# Fitting a Minibinder to Ribosomal Protein uS5

A phenylalanine sits on a β-strand of our target, the bacterial small ribosomal subunit protein uS5. Together with neighboring valines and isoleucines, it offers a hydrophobic surface bordered by charged side chains. Our binder has 77 residues and meets this site with its second and third helices. Every structure here is modeled, so read each effect on binding as a prediction, not a measurement.

Here is the target: MARINLNVLGELKEQVVHINRVAKVVKGGKRFGFTALVTVGDGNGHVGIGKGKAREVSEAIRKATESAKKSIQKFPIVDGKIPYQVTGRFGASKVLLRPAGSGTGVIAGNVVRSVLEACGVKDILTKSLGSNNPHNLVKATLDGLSQLRQPAEIRAERFKDKTEAAKTKGEAAPPPRPEPGTDPGPGSGPADSAQTEAAAQ

And here is the starting binder: GKSLKEKAKEMFKKLKKSKDKYDREQVEIIEESFNEYVDDKKNKKEVLLLLKLLGNFEGAESEDYKEMYEAAKEKYQ

Predicted starting complex, target first:
Amino acid sequence: MARINLNVLGELKEQVVHINRVAKVVKGGKRFGFTALVTVGDGNGHVGIGKGKAREVSEAIRKATESAKKSIQKFPIVDGKIPYQVTGRFGASKVLLRPAGSGTGVIAGNVVRSVLEACGVKDILTKSLGSNNPHNLVKATLDGLSQLRQPAEIRAERFKDKTEAAKTKGEAAPPPRPEPGTDPGPGSGPADSAQTEAAAQ
Amino acid sequence: GKSLKEKAKEMFKKLKKSKDKYDREQVEIIEESFNEYVDDKKNKKEVLLLLKLLGNFEGAESEDYKEMYEAAKEKYQ
């Protein structure tokens, strides 16, 4: 994974995805702290996530933000859209990411939305297919985004590969439910009736 | 009108009606933390951050949320 030089990115937007309290009941009272989960992104294909822990929520968020900046990755978001459907996974979390047309908006729960909006996605349909645990869900979303490739590069390579495979497997291409249809009677097919066994049928 | 605590109490009650389990749990954590911080001006930063987090939840784009957040900014200025 190539490291991103933060100095070349535009303004980074930060969003707190989740906070949690960490407390232990002990004799004489409780001890408290917070964990924070933060996304940062430039709205132009770059997004990172980070976690932080501290006694106060503001410090947990600051630590999480610093961590998120170190994890920024670039994804091929073009005009606010993803190029094709993917499913991201992490732990028991699973997220379907499906392209959508302009005007759809980001159809996602709060956690998945925070990642996608930070990344600059404007139109997308998503569905959580597994655990909604926030920590795993953000990672599952990033896993889905990591499967994306630049559209022009992917189309050019798939077209070439598909064309060559189709030529070498032309008759092996899966026939759509080949019809039982009537085989034209054996040997009574086209004008080539001179072939012996066809006439026997 | 209403004090910051009263405005916040109404907002927490509203947001805890979310149908999303994780959203409800998050609002409860924010409420508990807010109540621990709110009475001490030294906690201005923490209170404002906690109330800002509420803006991420469905239903938080209302005028009630905006009035609550402005009341918090005024109280701790």

Each round mutates the best binder so far, which we call the template, and is judged against it.

## 1. I29→D and Y37→V

We begin on helix 2, where I29 rests against the target's I19, N20 and R21, and Y37 against its F34. Together, these mutations are expected to reduce affinity sharply. No reliable pose emerges. Lost hydrophobic surface is a plausible cause, but we cannot divide the blame.

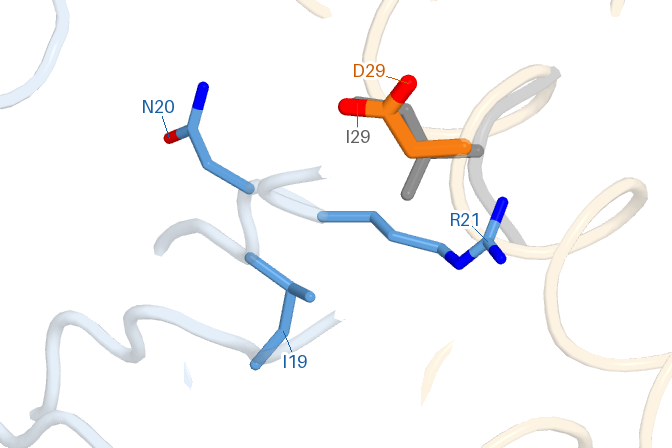
I29→D beside target I19, N20 and R21, with the old side chain gray, the new one orange and the target blue. Dashes in these pictures mark polar contacts in a single prediction; the text goes by what most predictions agree on, which may be fewer bonds.

## 2. N56→E

N56, on helix 3, only grazes the target's Q15, V16 and N110. Glutamate here is expected to reduce affinity greatly, and the binder's placement becomes uncertain. Such light contacts do not explain so large an effect.

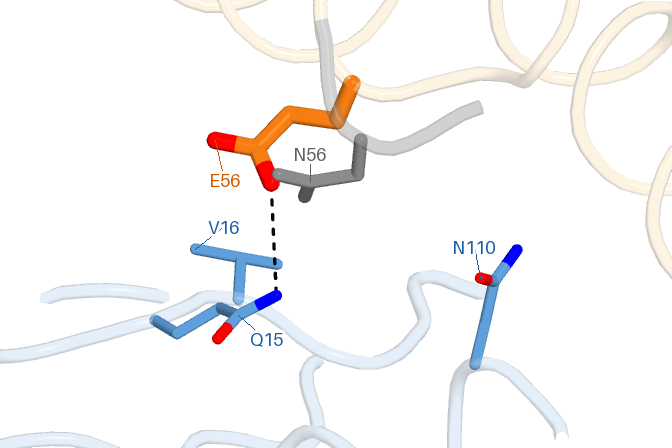
N56→E with target Q15, V16 and N110.

## 3. Q26→K

On helix 2, Q26 lies against the target's H18 and I19 and hydrogen-bonds to the I19 backbone. We expect lysine to reduce affinity substantially. The pose is unresolved, but a strand edge may need glutamine's amide, which both donates and accepts hydrogen bonds, whereas lysine only donates.

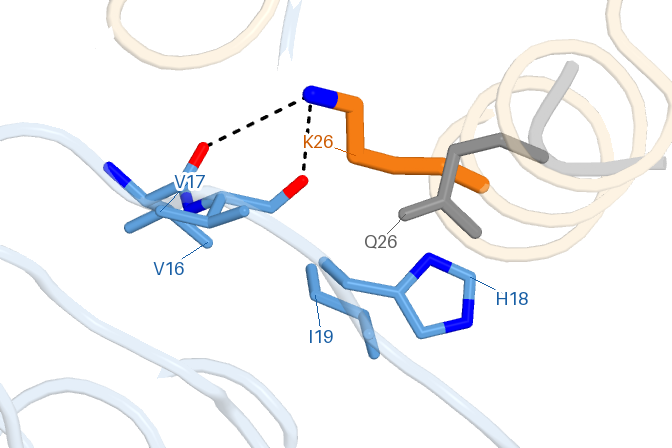
Q26→K with target V16, V17, H18 and I19.

## 4. L49→N

L49, on helix 3, leans on the target's S58. With asparagine, affinity is expected to fall steeply, and no dependable pose remains. A shorter, polar side chain probably cannot replace leucine's packing.

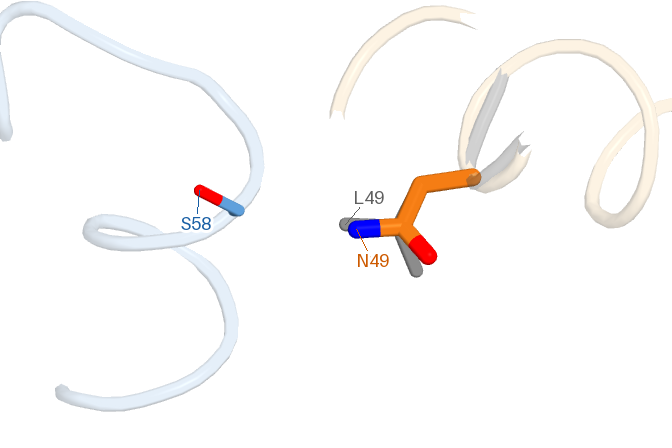
L49→N near target S58, with the variant laid onto the template's pose.

## 5. E46→I

E46, on helix 3, packs against the target's V57 and S58, hydrogen-bonding to both backbones and to the serine side chain. It also sits near the target's negatively charged E56. Isoleucine is expected to enhance affinity, and this becomes our template.

The binder shifts, and I46 settles against target S58 and I61. Binder I29 reaches F34, S33 meets V57, and Y37 bonds to the S58 backbone, while Y22 leaves the target's N132, N133 and P134. Relieving repulsion and adding hydrophobic contact apparently outweigh the glutamate's hydrogen bonds.

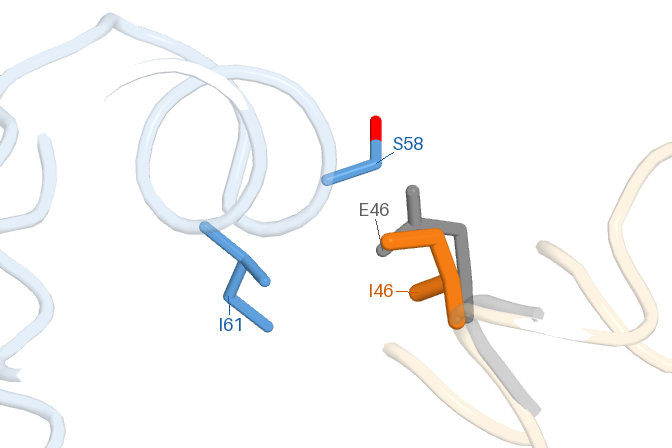
E46→I with target S58 and I61, the old binder laid onto the new pose.

## 6. L49→Y and N56→L

In this template, L49 touches the target's E14, while N56 packs on its N110 and bonds to it through the binder backbone. The pair is expected to reduce affinity severely.

The pose moves. Y49 hydrogen-bonds to E14 and contacts target V16 and I61, and L56 retains the N110 contacts, but binder K45 loses its salt bridge to E14. The bulky ring may displace the helix, though neither mutation is isolated.

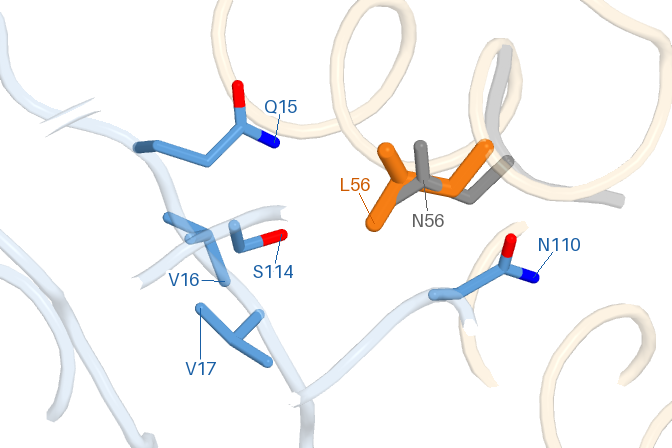
N56→L with target Q15, V16, V17, N110 and S114.

## 7. I29→A and N56→R

I29 now spans the target's I19, N20, R21 and F34, and N56 sits against its N110. A large reduction in affinity is expected from this combination.

R56 keeps N110, adds target Q15 and bonds to the V16 backbone. However, A29 no longer reaches I19 or F34, and binder Y37 loses its bond to the S58 backbone. Lost hydrophobic packing could be responsible, but so could the arginine.

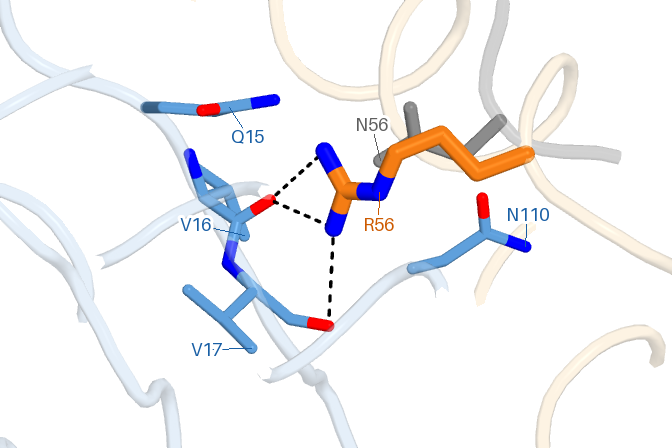
N56→R with target Q15, V16, V17 and N110.

## 8. S33→G

S33, on helix 2, nestles against the target's V57. Glycine is expected to reduce affinity considerably. It makes no lasting target contact, and binder Y22 replaces Q26 against the target's H18. Removing the side chain probably leaves a gap, and glycine also tends to destabilize helices.

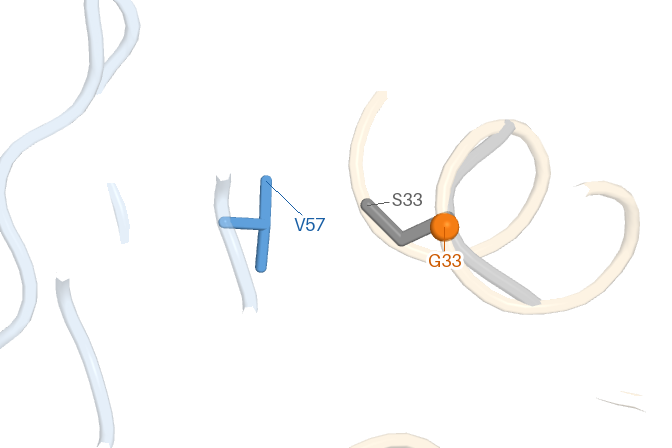
S33→G with target V57.

## 9. S33→E

Now the same serine beside target V57 becomes glutamate. This is expected to reduce affinity heavily, and no trustworthy pose is found. Taken with glycine, the result suggests a snug space that needs a side chain but cannot accommodate a long, charged one.

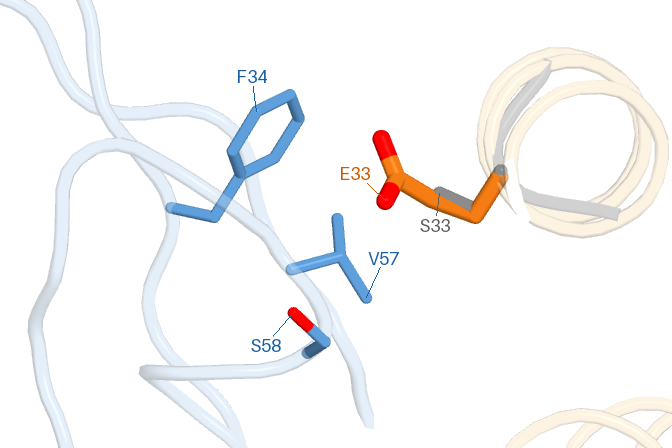
S33→E near target F34, V57 and S58, with the variant laid onto the template's pose.

## 10. I46→F

We return to I46, which contacts the target's S58 and I61. Phenylalanine is expected to reduce affinity. The ring keeps both partners and adds V57, but binder S33 loses V57 and Y37 loses its bond to the S58 backbone. The extra bulk seems to crowd out helix 2.

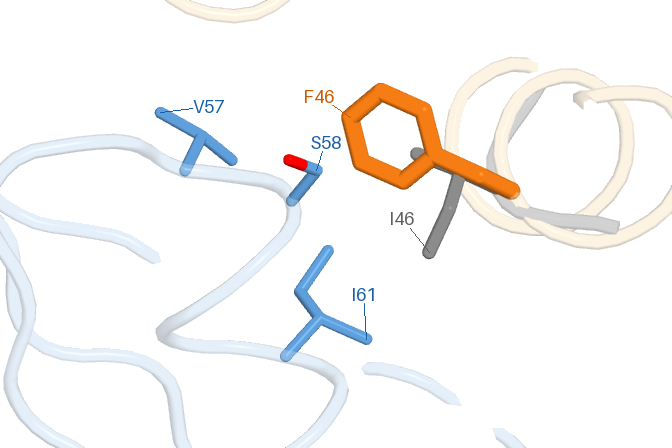
I46→F with target V57, S58 and I61.

## 11. L50→Q

L50, on helix 3, just brushes the target's I19, V57 and I61. Affinity is expected to drop greatly with glutamine, and the pose becomes unreliable. Even with loose contact, these nonpolar surroundings are probably a poor home for an amide.

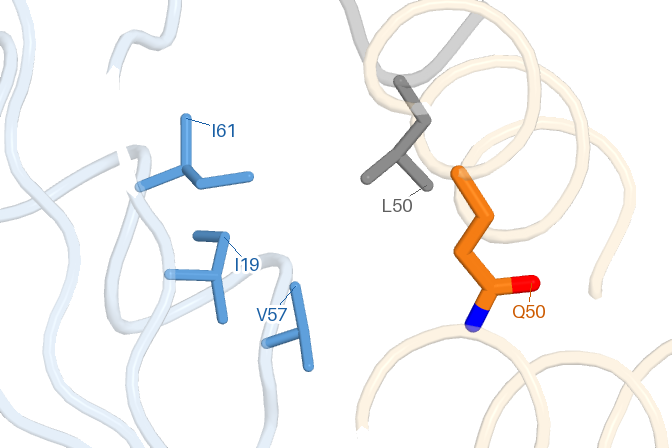
L50→Q with target I19, V57 and I61.

## 12. Y37→S and N56→Q

Y37 packs against the target's S58 and bonds to its backbone, while N56 contacts its N110. We expect these mutations to reduce affinity drastically. No convincing pose results. Serine likely lacks tyrosine's reach, but the glutamine may also contribute.

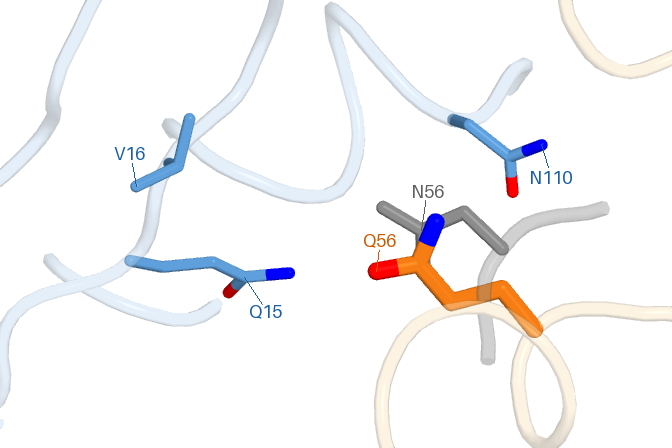
N56→Q near target Q15, V16 and N110, with the variant laid onto the template's pose.

## 13. K52→R

K52, on helix 3, has no persistent contact with the target. Arginine is expected to enhance affinity, so we carry it forward. R52 comes just within reach of the target's Q15 and E117. Attraction to that glutamate may help, although the contact is too faint for a firm explanation.

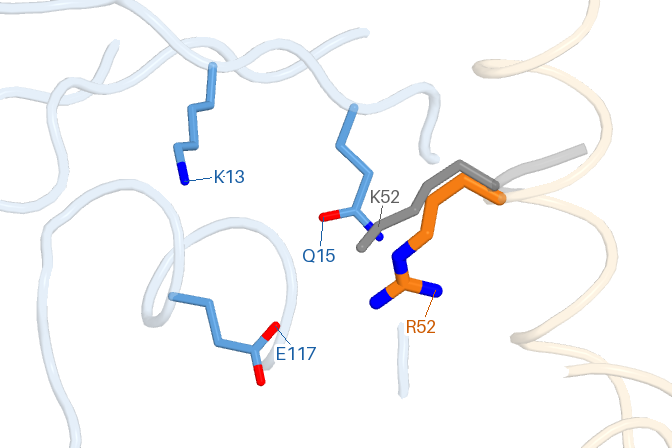
K52→R with target K13, Q15 and E117.

## 14. Y37→H

Y37 rests on the target's S58, hydrogen-bonding to both its backbone and its side chain. With histidine, affinity is expected to decline.

H37 keeps the packing but neither bond. Binder Y22 gains target H18 and N43 bonds to R62, while I29 loses target N20. The shorter ring probably cannot put a polar group where tyrosine's hydroxyl sits.

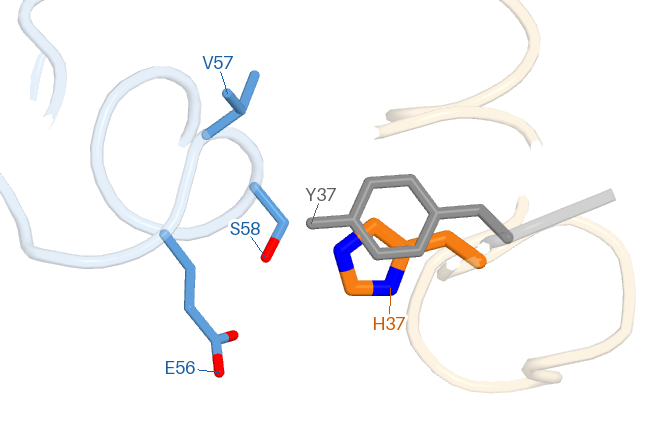
Y37→H with target E56, V57 and S58.

## 15. Y37→F and L50→I

Here we remove the hydroxyl from Y37, the partner of target S58, and alter the branching of L50, which skims the target's I19, V57 and I61. The two are expected to reduce affinity sharply. The pose is uncertain, and either lost hydrogen bonding or altered shape could be the cause.

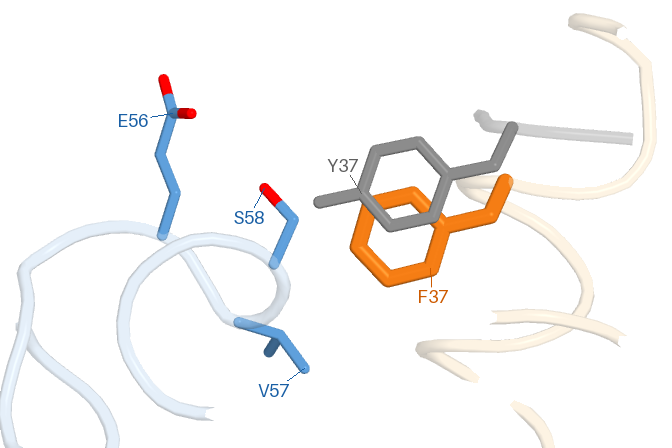
Y37→F with target E56, V57 and S58.

## 16. K9→Q and D20→N

Binder K9 lies on helix 1 and D20 in a loop, and neither steadily contacts the target. Neutralizing both is expected to enhance affinity, and the template takes both mutations.

The new residues also make no steady contact. Elsewhere, binder Y22 packs against and hydrogen-bonds to target H18 as Q26 leaves it, and the K42 backbone bonds to target R62. Any benefit appears indirect, and we cannot credit either mutation alone.

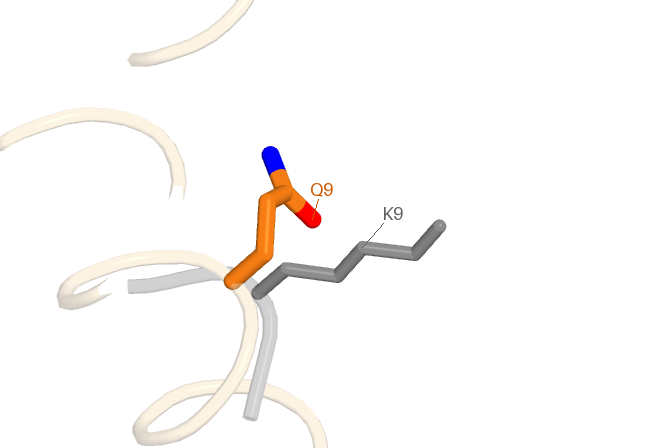
K9→Q, with no target residue close enough to be drawn.

## 17. L50→E

L50 now packs against the target's I61. Glutamate is expected to reduce affinity by a wide margin.

E50 still touches I61, but binder Y37 trades its S58 bonds for one to target E56. Binder K45 approaches the like-charged target K69, and Q26 regains H18. As with glutamine, a polar group probably fits poorly in this hydrophobic patch.

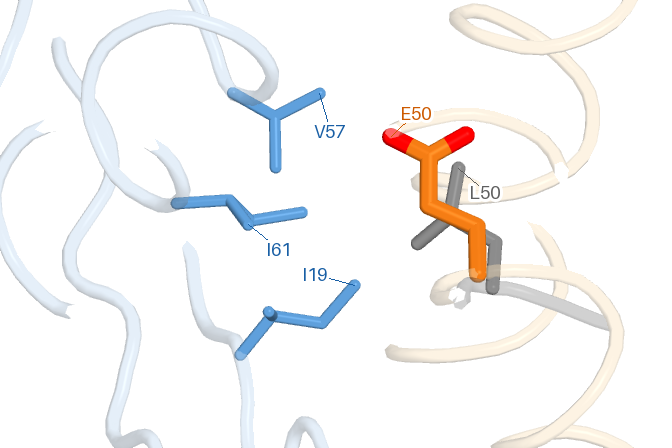
L50→E with target I19, V57 and I61.

## What uS5 asks of a binder

Our best design carries K9→Q, D20→N, E46→I and K52→R. It has a confidently modeled interface and is expected to enhance affinity greatly over the start.

Its sequence is: GKSLKEKAQEMFKKLKKSKNKYDREQVEIIEESFNEYVDDKKNKKIVLLLLRLLGNFEGAESEDYKEMYEAAKEKYQ

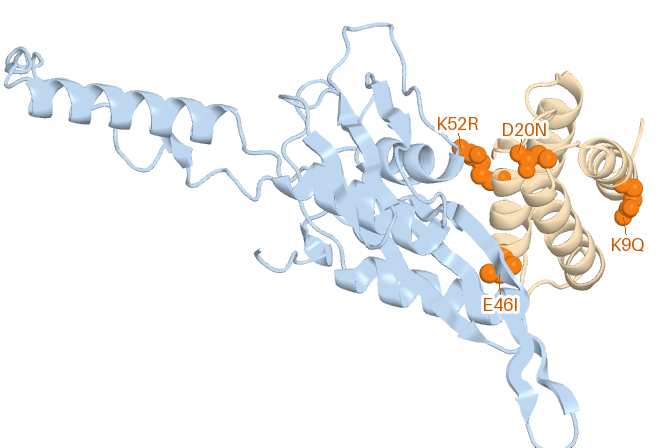
The final complex, with the target pale blue, the binder pale orange and side chains that differ from the start as orange spheres.

The predictions favor an aliphatic center: binder I29 against target I19 and F34, I46 and L50 against I61, and L49 and L53 against the strand carrying V16. Of these, position 46 prefers isoleucine to glutamate or phenylalanine. The evidence for I29 comes only from paired mutations, and L53 is untested.

Around that center, they favor polar groups with the appropriate reach: Q26 for the target's I19 backbone, Y37 for its S58, a small serine at 33 beside its V57, and asparagine at 56 near its N110. Arginine is preferred over lysine at binder position 52. At the rim, the model pairs binder Y22 with target H18, E32 with R21, K45 with E14, and the K42–N43 loop with R62.

Finally, the predictions argue against glutamate at binder positions 33, 46, 50 and 56, polar replacements for L49 or L50, and larger side chains that gain a contact at the expense of their neighbors' fit.